Interviewer: What chemical problem does this site pose?

Designer: The target, a scytalone dehydratase-like domain-containing protein from leotiomyceta, mixes aromatic and aliphatic side chains with histidines, charges and backbone groups. A binder must cover the oily surfaces without stranding polar atoms. All structures and binding effects here are computed predictions, not laboratory measurements.

Interviewer: The target sequence is: MAFGIYTPSKLTFQDYVKISQCARTLADGYDRKDKARMRASLAPNVIVDYTGVVPSWGLMKFSADDFVTEWLGPTHLGVRALATQHLLGAPYFKSVTDDEIVVEWQQLASHGRRIAGEDFASPLCKIGESSDGRSWMQQTYVKIEGDWRIKVIRPEVIYHTGDFKEVGRQDEDTI

The starting 64-residue minibinder is: MPDVMARLSRLLRSDDSTDEEFEEVEEEMNEDQREFFEEVYDDYKKEGGSSELVNFLISAMFNV

Structure prediction before any mutation:
């Protein structure tokens, strides 16, 4: 059976630009630990859909503000020693309608633990532990006041490497 | 609005977490989440933070 490549007739180039900028704004929000960028990319209420990872986890529902606070908090990506890059590859548009677009990105989320005592702002900052997650990152976009915003984040893990607990451990209080 | 899975992740990362704290989180879970909780908690009691399931849970929180 031959695979049919989806070519959406309703997707405009401007839609593509807006979605690409929004997706990158969220990734930069994580990677720059920038709450304003994260919030700007999100619909007012967000779903993290873990059914593609562990079905029993289901859907985790947040206000956008709560999502931002949680994901840049000390148990998630808000650890200062934790350097990250949520690298997005090519998009695949799975569904395009006037008010909802589903996009699947190739994603590599790379994590490195900055070594205590290093200058975290320096490009010479040494990295100790590392971990990587590779996923199909599906996002559902909804139209809000003429702009596309992320409503659903649905990771599907391909594989991961490394020890995420060690990389993401709490910041050390002293030099 | 607290996310029970994020709270579970916090407890799994600490060796000082009490059974009472885990029970409090479990009480807020739906049936599907409780099934997962039981599996993860059994692994945590046996292997601590070295559990494959614990590491996978943390990876899912990071890969968003």
């Amino acid at each position: 059976m031959a695979f049919g490549i989806y070519t959406p007739s309703k997707l405009t180039f401007q839609d593509y630009v807006k979605i690409s900028q929004c997706a990158r704004t969220l990734a930069d929000g994580y990677d720059r630990k920038d709450k304003a960028r994260m919030r700007a990319s999100l619909a007012p209420n967000v779903i993290v859909d873990y059914t593609g990872v562990v079905p029993s986890w289901g859907l985790m529902k947040f206000s956008a503000d709560d999502f931002v606070t949680e994901w840049l908090g000390p148990t998630h990506l808000g650890v200062r020693a934790l350097a990250t890059q949520h690298l997005l590859g090519a998009p695949y548009f799975k569904s395009v309608t006037d008010d909802e677009i589903v996009v699947e990105w190739q994603q590599l989320a790379s994590h490195g633990r900055r070594i205590a005592g290093e200058d975290f702002a320096s490009p010479l900052c040494k990295i100790g532990e590392s971990s990587d997650g590779r996923s199909w990152m599906q996002q559902t976009y909804v139209k809000i006041e003429g702009d596309w915003r992320i409503k659903v984040i649905r990771p599907e893990v391909i594989y991961h490497t490394g020890d995420f607990k060690e990389v993401g451990r709490q910041d050390e209080d002293t030099i | 609005m607290p996310d029970v899975m994020a709270r579970l992740s916090r407890l799994l990362r600490s060796d000082d977490s009490t059974d009472e704290e885990f029970e409090e989180v479990e009480e807020e879970m739906n049936e599907d989440q409780r099934e997962f909780f039981e599996e993860v908690y059994d692994d945590y009691k046996k292997e601590g933070g070295s559990s494959e399931l614990v590491n996978f849970l943390i990876s899912a929180m990071f890969n968003v």

Each step is compared with the baseline, the best design so far. What do M1→K, F56→Y and L57→Y do?

Designer: Binder M1 has no steady partner. In helix 4, F56 lies against target V53, V54, V157 and H160, and L57 against target W57. Predicted affinity is about level, so the baseline stays. Both tyrosines keep those contacts, and Y56 adds a hydrogen bond to the target's V53 backbone without evident benefit.

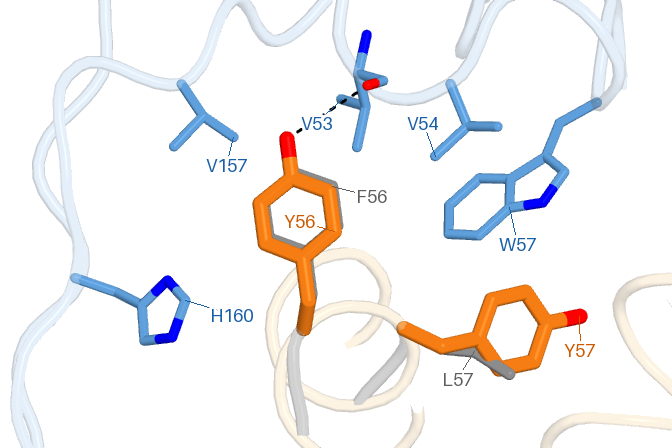
F56→Y and L57→Y, with old side chains gray, new ones orange, and target V53, V54, W57, V157 and H160 blue. Dashes in these pictures mark polar contacts in a single prediction; a bond that most other predictions lack is treated as absent in the text.

Interviewer: And Q33→H, N55→L and F62→A?

Designer: Binder Q33 grazes target S56, and N55 hydrogen-bonds to the target backbone at G162 and F164. Binder F62 nestles among target H76, L77, L82, H111, F164 and G168. The predicted effect is negative, and the binder cannot be placed reliably. Losing the ring or the amide could explain it.

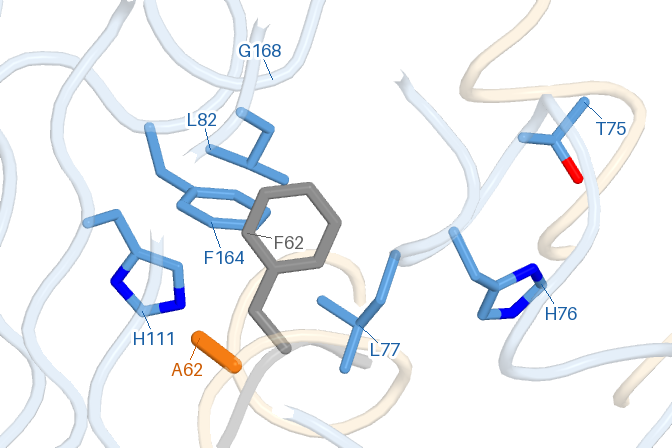
F62→A beside target H76, L77, L82, H111 and F164.

Interviewer: What about L12→Q, Q33→L and S59→Q?

Designer: Binder L12 and Q33 only brush target K165 and S56, respectively, while S59 meets target H160 and F164. Predicted affinity falls sharply, leaving no dependable placement. Glutamine may be too long at 59, though the changes cannot be separated.

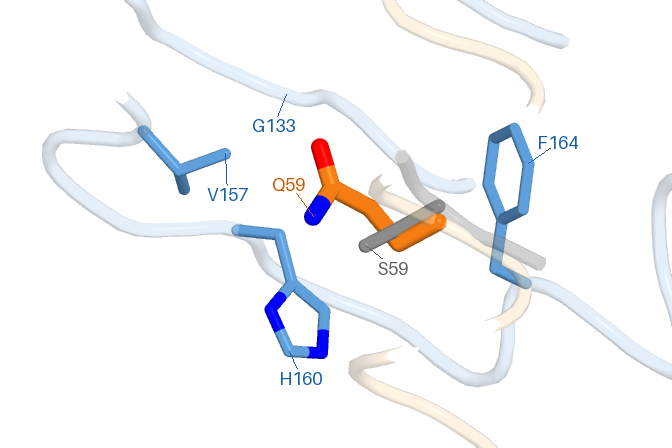
S59→Q near target V157, H160 and F164.

Interviewer: How does L57→F fare alone?

Designer: The leucine rests on target W57. The predicted effect is neutral, and the change is not kept. Phenylalanine touches the same tryptophan, as tyrosine does, suggesting that several bulky side chains serve equally.

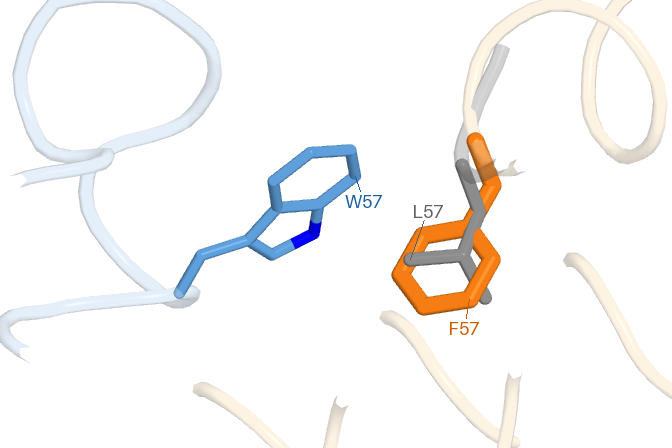
L57→F beside target W57.

Interviewer: What happens with D3→K, R13→P and V64→K?

Designer: Binder D3 touches target M60, R13 hydrogen-bonds to the target's T75 backbone, and terminal V64 meets target Y30 and W71. This step comes out behind in the prediction, with an uncertain binding mode. Proline may disturb helix 1, and lysine may bring charge into oily surroundings.

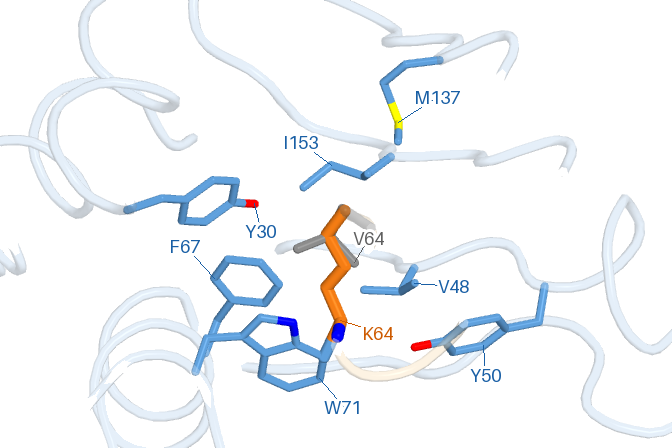
V64→K among target Y30, V48, W71 and I153.

Interviewer: And D32→Y, S59→V and M61→F?

Designer: Binder D32 lacks a steady contact, S59 meets target H160 and F164, and M61 lies against target W71. The result is about even by the score, so the baseline stands. Y32 reaches target S56, V59 keeps serine's neighbours, and F61 adds target W57 and H76. Contacts lost by binder N55 and F56 may offset these gains.

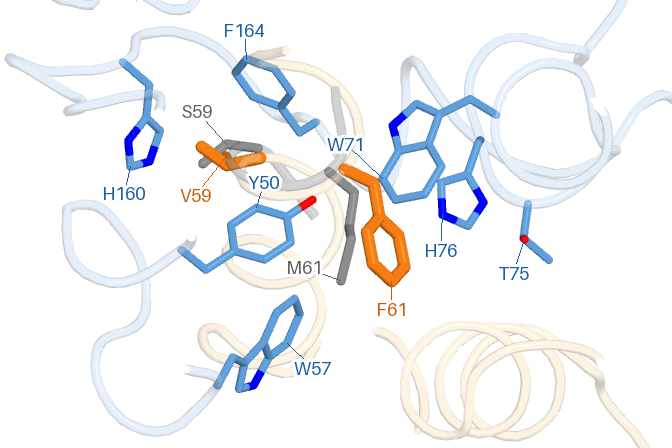
M61→F and S59→V with target W57, W71, H76, H160 and F164.

Interviewer: What does N63→S do?

Designer: Binder N63, ending helix 4, sits against target G133. Predicted affinity holds steady, and asparagine stays. Serine's backbone hydrogen-bonds to target Q107, so a smaller polar residue seems acceptable.

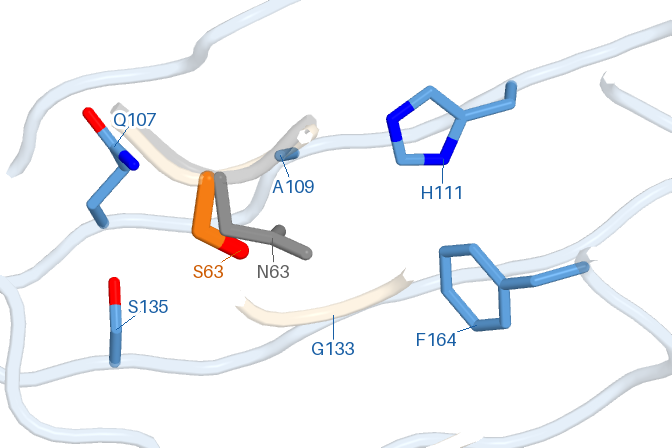
N63→S near target Q107, G133 and S135.

Interviewer: What about V64→F?

Designer: The valine touches target Y30 and W71. Predicted affinity rises, making this the new baseline. Phenylalanine contacts target V48, D49, Y50, W71, I153 and P155, while its backbone hydrogen-bonds to target Y30. The ring probably fills a largely hydrophobic pocket that valine leaves partly empty.

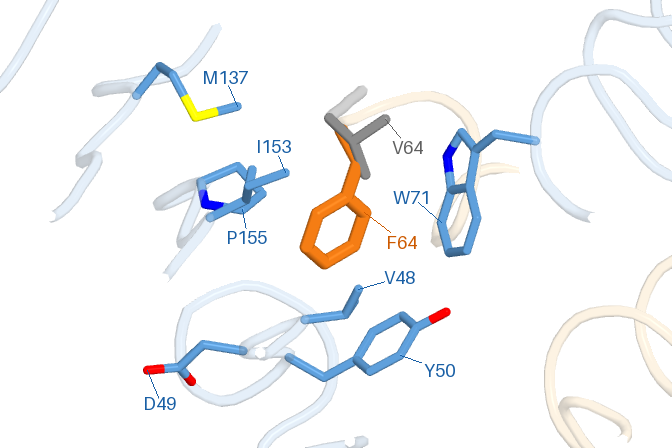
V64→F among target V48, Y50, W71, I153 and P155.

Interviewer: And S59→N?

Designer: In this baseline, the serine touches target F164. The variant is inferior by the score, although asparagine also reaches target H160. Perhaps its amide sheds water without gaining a hydrogen bond, a cost glutamine could share and valine would avoid.

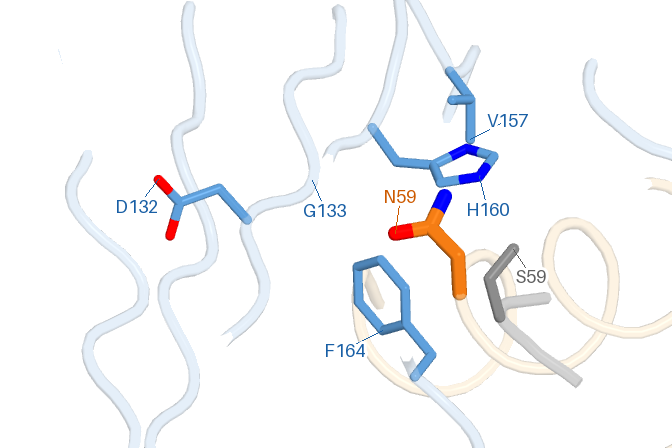
S59→N beside target H160 and F164.

Interviewer: How do F36→Y, G49→P and M61→L fare?

Designer: Binder F36, in helix 3, contacts target V54 and W57. Loop residue G49 skims target K165, and M61 now touches target H76. The predicted effect is strongly positive, and all three changes are carried forward. Y36 keeps its partners, P49 settles against target K165, and L61 meets target Y50 and H76, with a backbone hydrogen bond to target W71. Proline may stiffen the loop and leucine may fit more snugly, but no single change can take the credit.

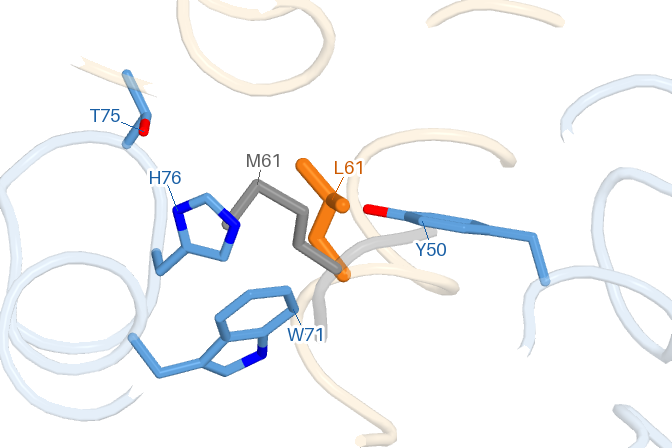
M61→L with target Y50, W71 and H76.

Interviewer: What follows from A6→I, D32→A and F62→L?

Designer: Binder A6 lightly contacts target E70, T75 and H76, D32 meets target S56, and F62 fills the pocket around target L77. Predicted affinity drops steeply. I6 gains contacts, including target M60 and W71, while A32 loses a backbone hydrogen bond to target S56. L62 no longer reaches target L82 or G168, so an underfilled pocket is one plausible cause.

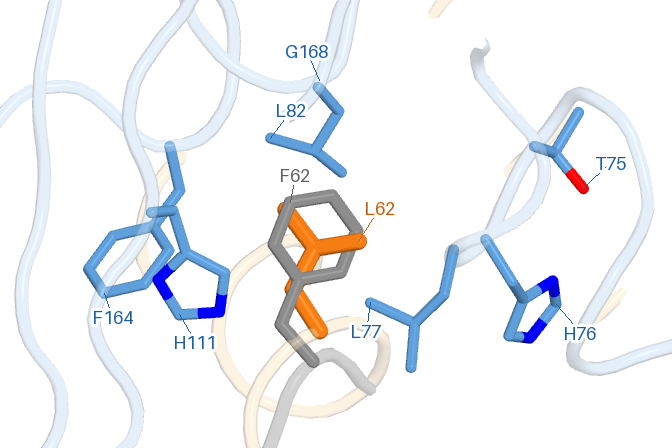
F62→L among target H76, L77, L82, F164 and G168.

Interviewer: And N55→R, F62→W and F64→W?

Designer: Binder N55 bonds to the target backbone at G162 and F164, while the phenylalanines occupy the pockets around target L77 and I153. This step comes out far behind in the prediction, with no trustworthy arrangement. Tryptophan may overfill either pocket, or arginine may forfeit the amide's bonds.

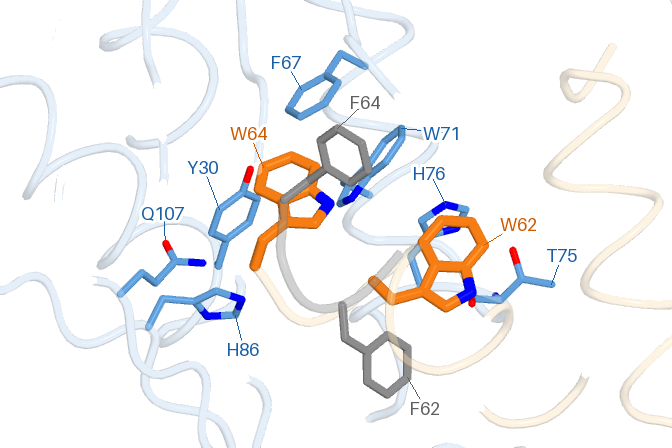
F64→W and F62→W, overlaid on the baseline's pose, with target Y30, W71, H76 and H86.

Interviewer: What does N63→L do?

Designer: The asparagine touches target G133, and its backbone bonds to target Q107. The predicted effect is strongly negative, and no reliable complex emerges. Since serine is tolerated in the starting design, this spot may need a small or polar side chain.

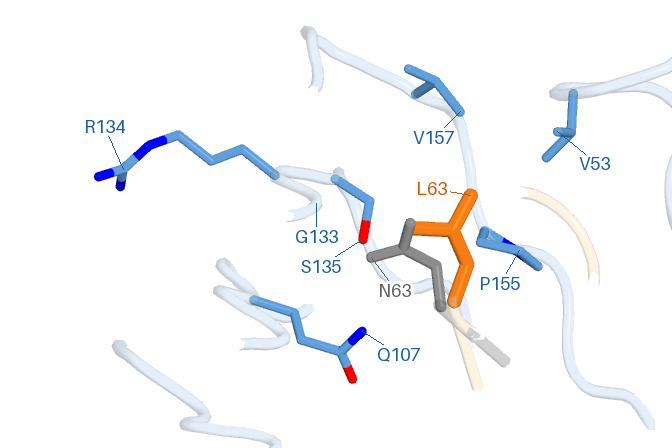
N63→L near target Q107, G133 and S135.

Interviewer: How about I58→Y?

Designer: This helix 4 isoleucine leans on target F164 and K165. The variant is far inferior by the score. Tyrosine keeps both partners and adds a hydrogen bond to the target's G168 backbone, so local contacts do not explain the result. Contacts also shift near the binder's N-terminus.

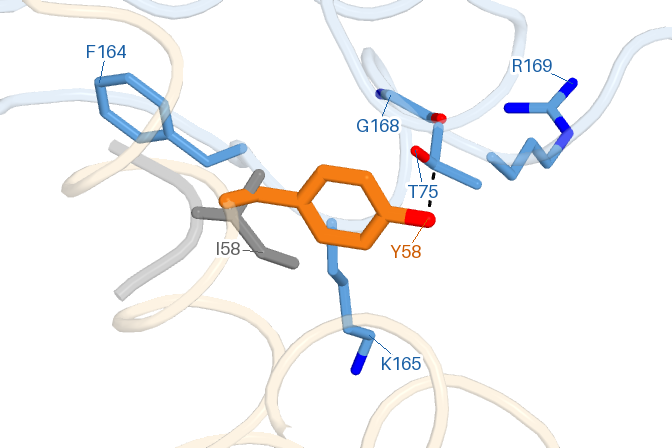
I58→Y beside target F164, K165 and G168.

Interviewer: And E35→K, E52→T and N63→H?

Designer: Binder E35 and E52 just graze target S56 and H160, respectively, while N63 meets target G133 and Q107. Predicted affinity falls a long way, and the placement is unresolved. Histidine may be too bulky at 63, though removing two negative charges could also matter.

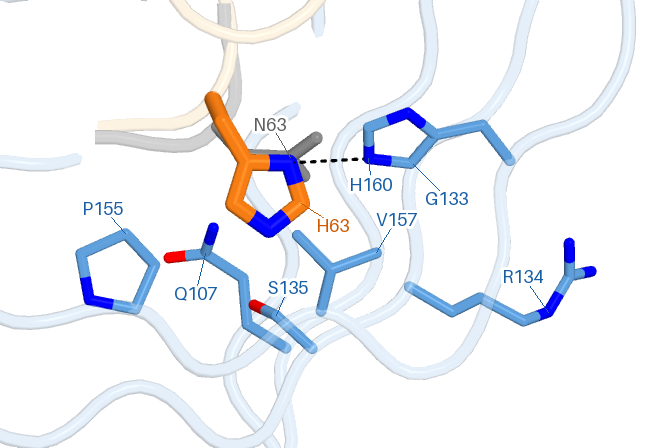
N63→H near target Q107, G133 and V157.

Interviewer: What happens with F64→I?

Designer: The ring contacts target V48, D49, Y50, V53, W71, I153 and P155. The change lands far behind in the prediction. Isoleucine gains contact with target F67 but loses target D49, Y50, V53 and P155, plus the hydrogen bond to target Y30. Like valine, it seems to lack the ring's reach.

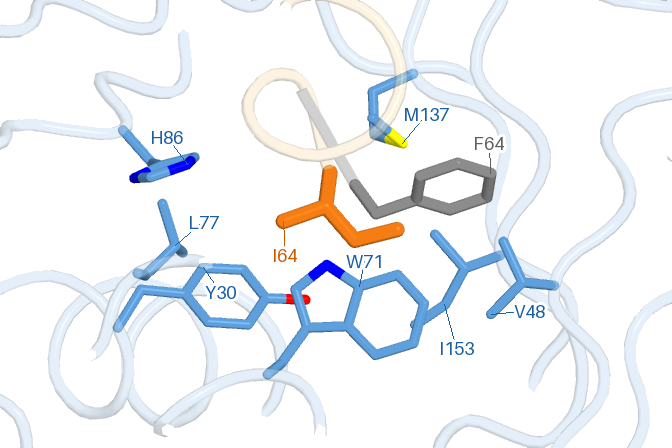
F64→I among target Y30, V48, W71 and I153.

Interviewer: And D3→N?

Designer: Binder D3 touches the target's F62, and its backbone bonds to target E70, with the two negative charges close together. The predicted effect is large and negative. Asparagine removes that repulsion and hydrogen-bonds to target Y50 and E70, which leaves the outcome unexplained locally. Binder V4 and L8 lose contact with target W57, so helix 1 may have shifted.

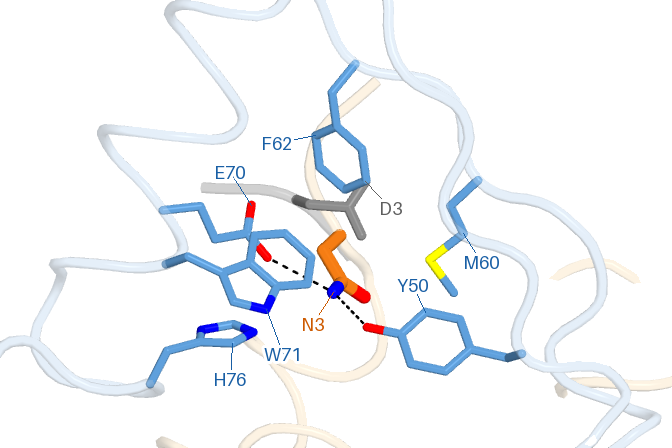
D3→N with target Y50, F62 and E70.

Interviewer: Which design is best overall?

Designer: The one carrying F36→Y, G49→P, M61→L and V64→F, which is far ahead of the start in the prediction and has a confidently modelled interface. Its sequence is: MPDVMARLSRLLRSDDSTDEEFEEVEEEMNEDQREYFEEVYDDYKKEGPSSELVNFLISALFNF

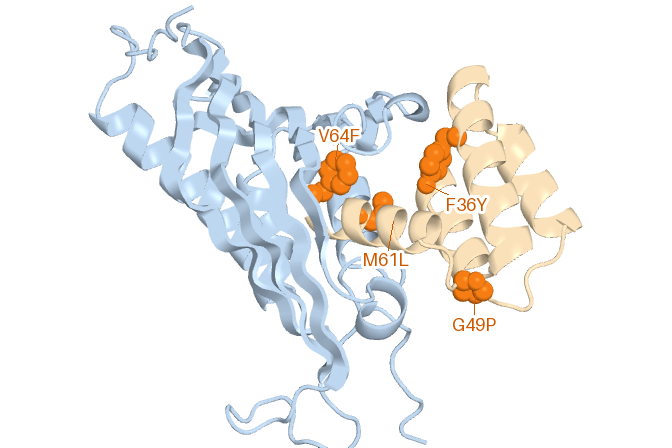
The whole final complex, with the target pale blue, the binder pale orange and the changed side chains as orange spheres.

Interviewer: So what does this target want from a binder?

Designer: The predictions favor an interface carried by helix 4 and the binder's C-terminus. The clearest preference is phenylalanine at 64, over valine or isoleucine. They also favor phenylalanine at 62, asparagine at 55 to bond with the target backbone, and the binder's Y36, P49 and L61 together, although that evidence comes from grouped changes.

Binder position 63 suits asparagine or serine, 59 serine or perhaps valine, and 58 isoleucine over tyrosine. Position 3 prefers aspartate to asparagine despite the nearby like charge. Positions 56 and 57 appear more forgiving among the bulky side chains tried.

The predictions discourage amides at 59 and leucine at 63. Less certainly, they also argue against histidine at 63, a smaller residue at 62, lysine at 64, and tryptophan in either phenylalanine pocket.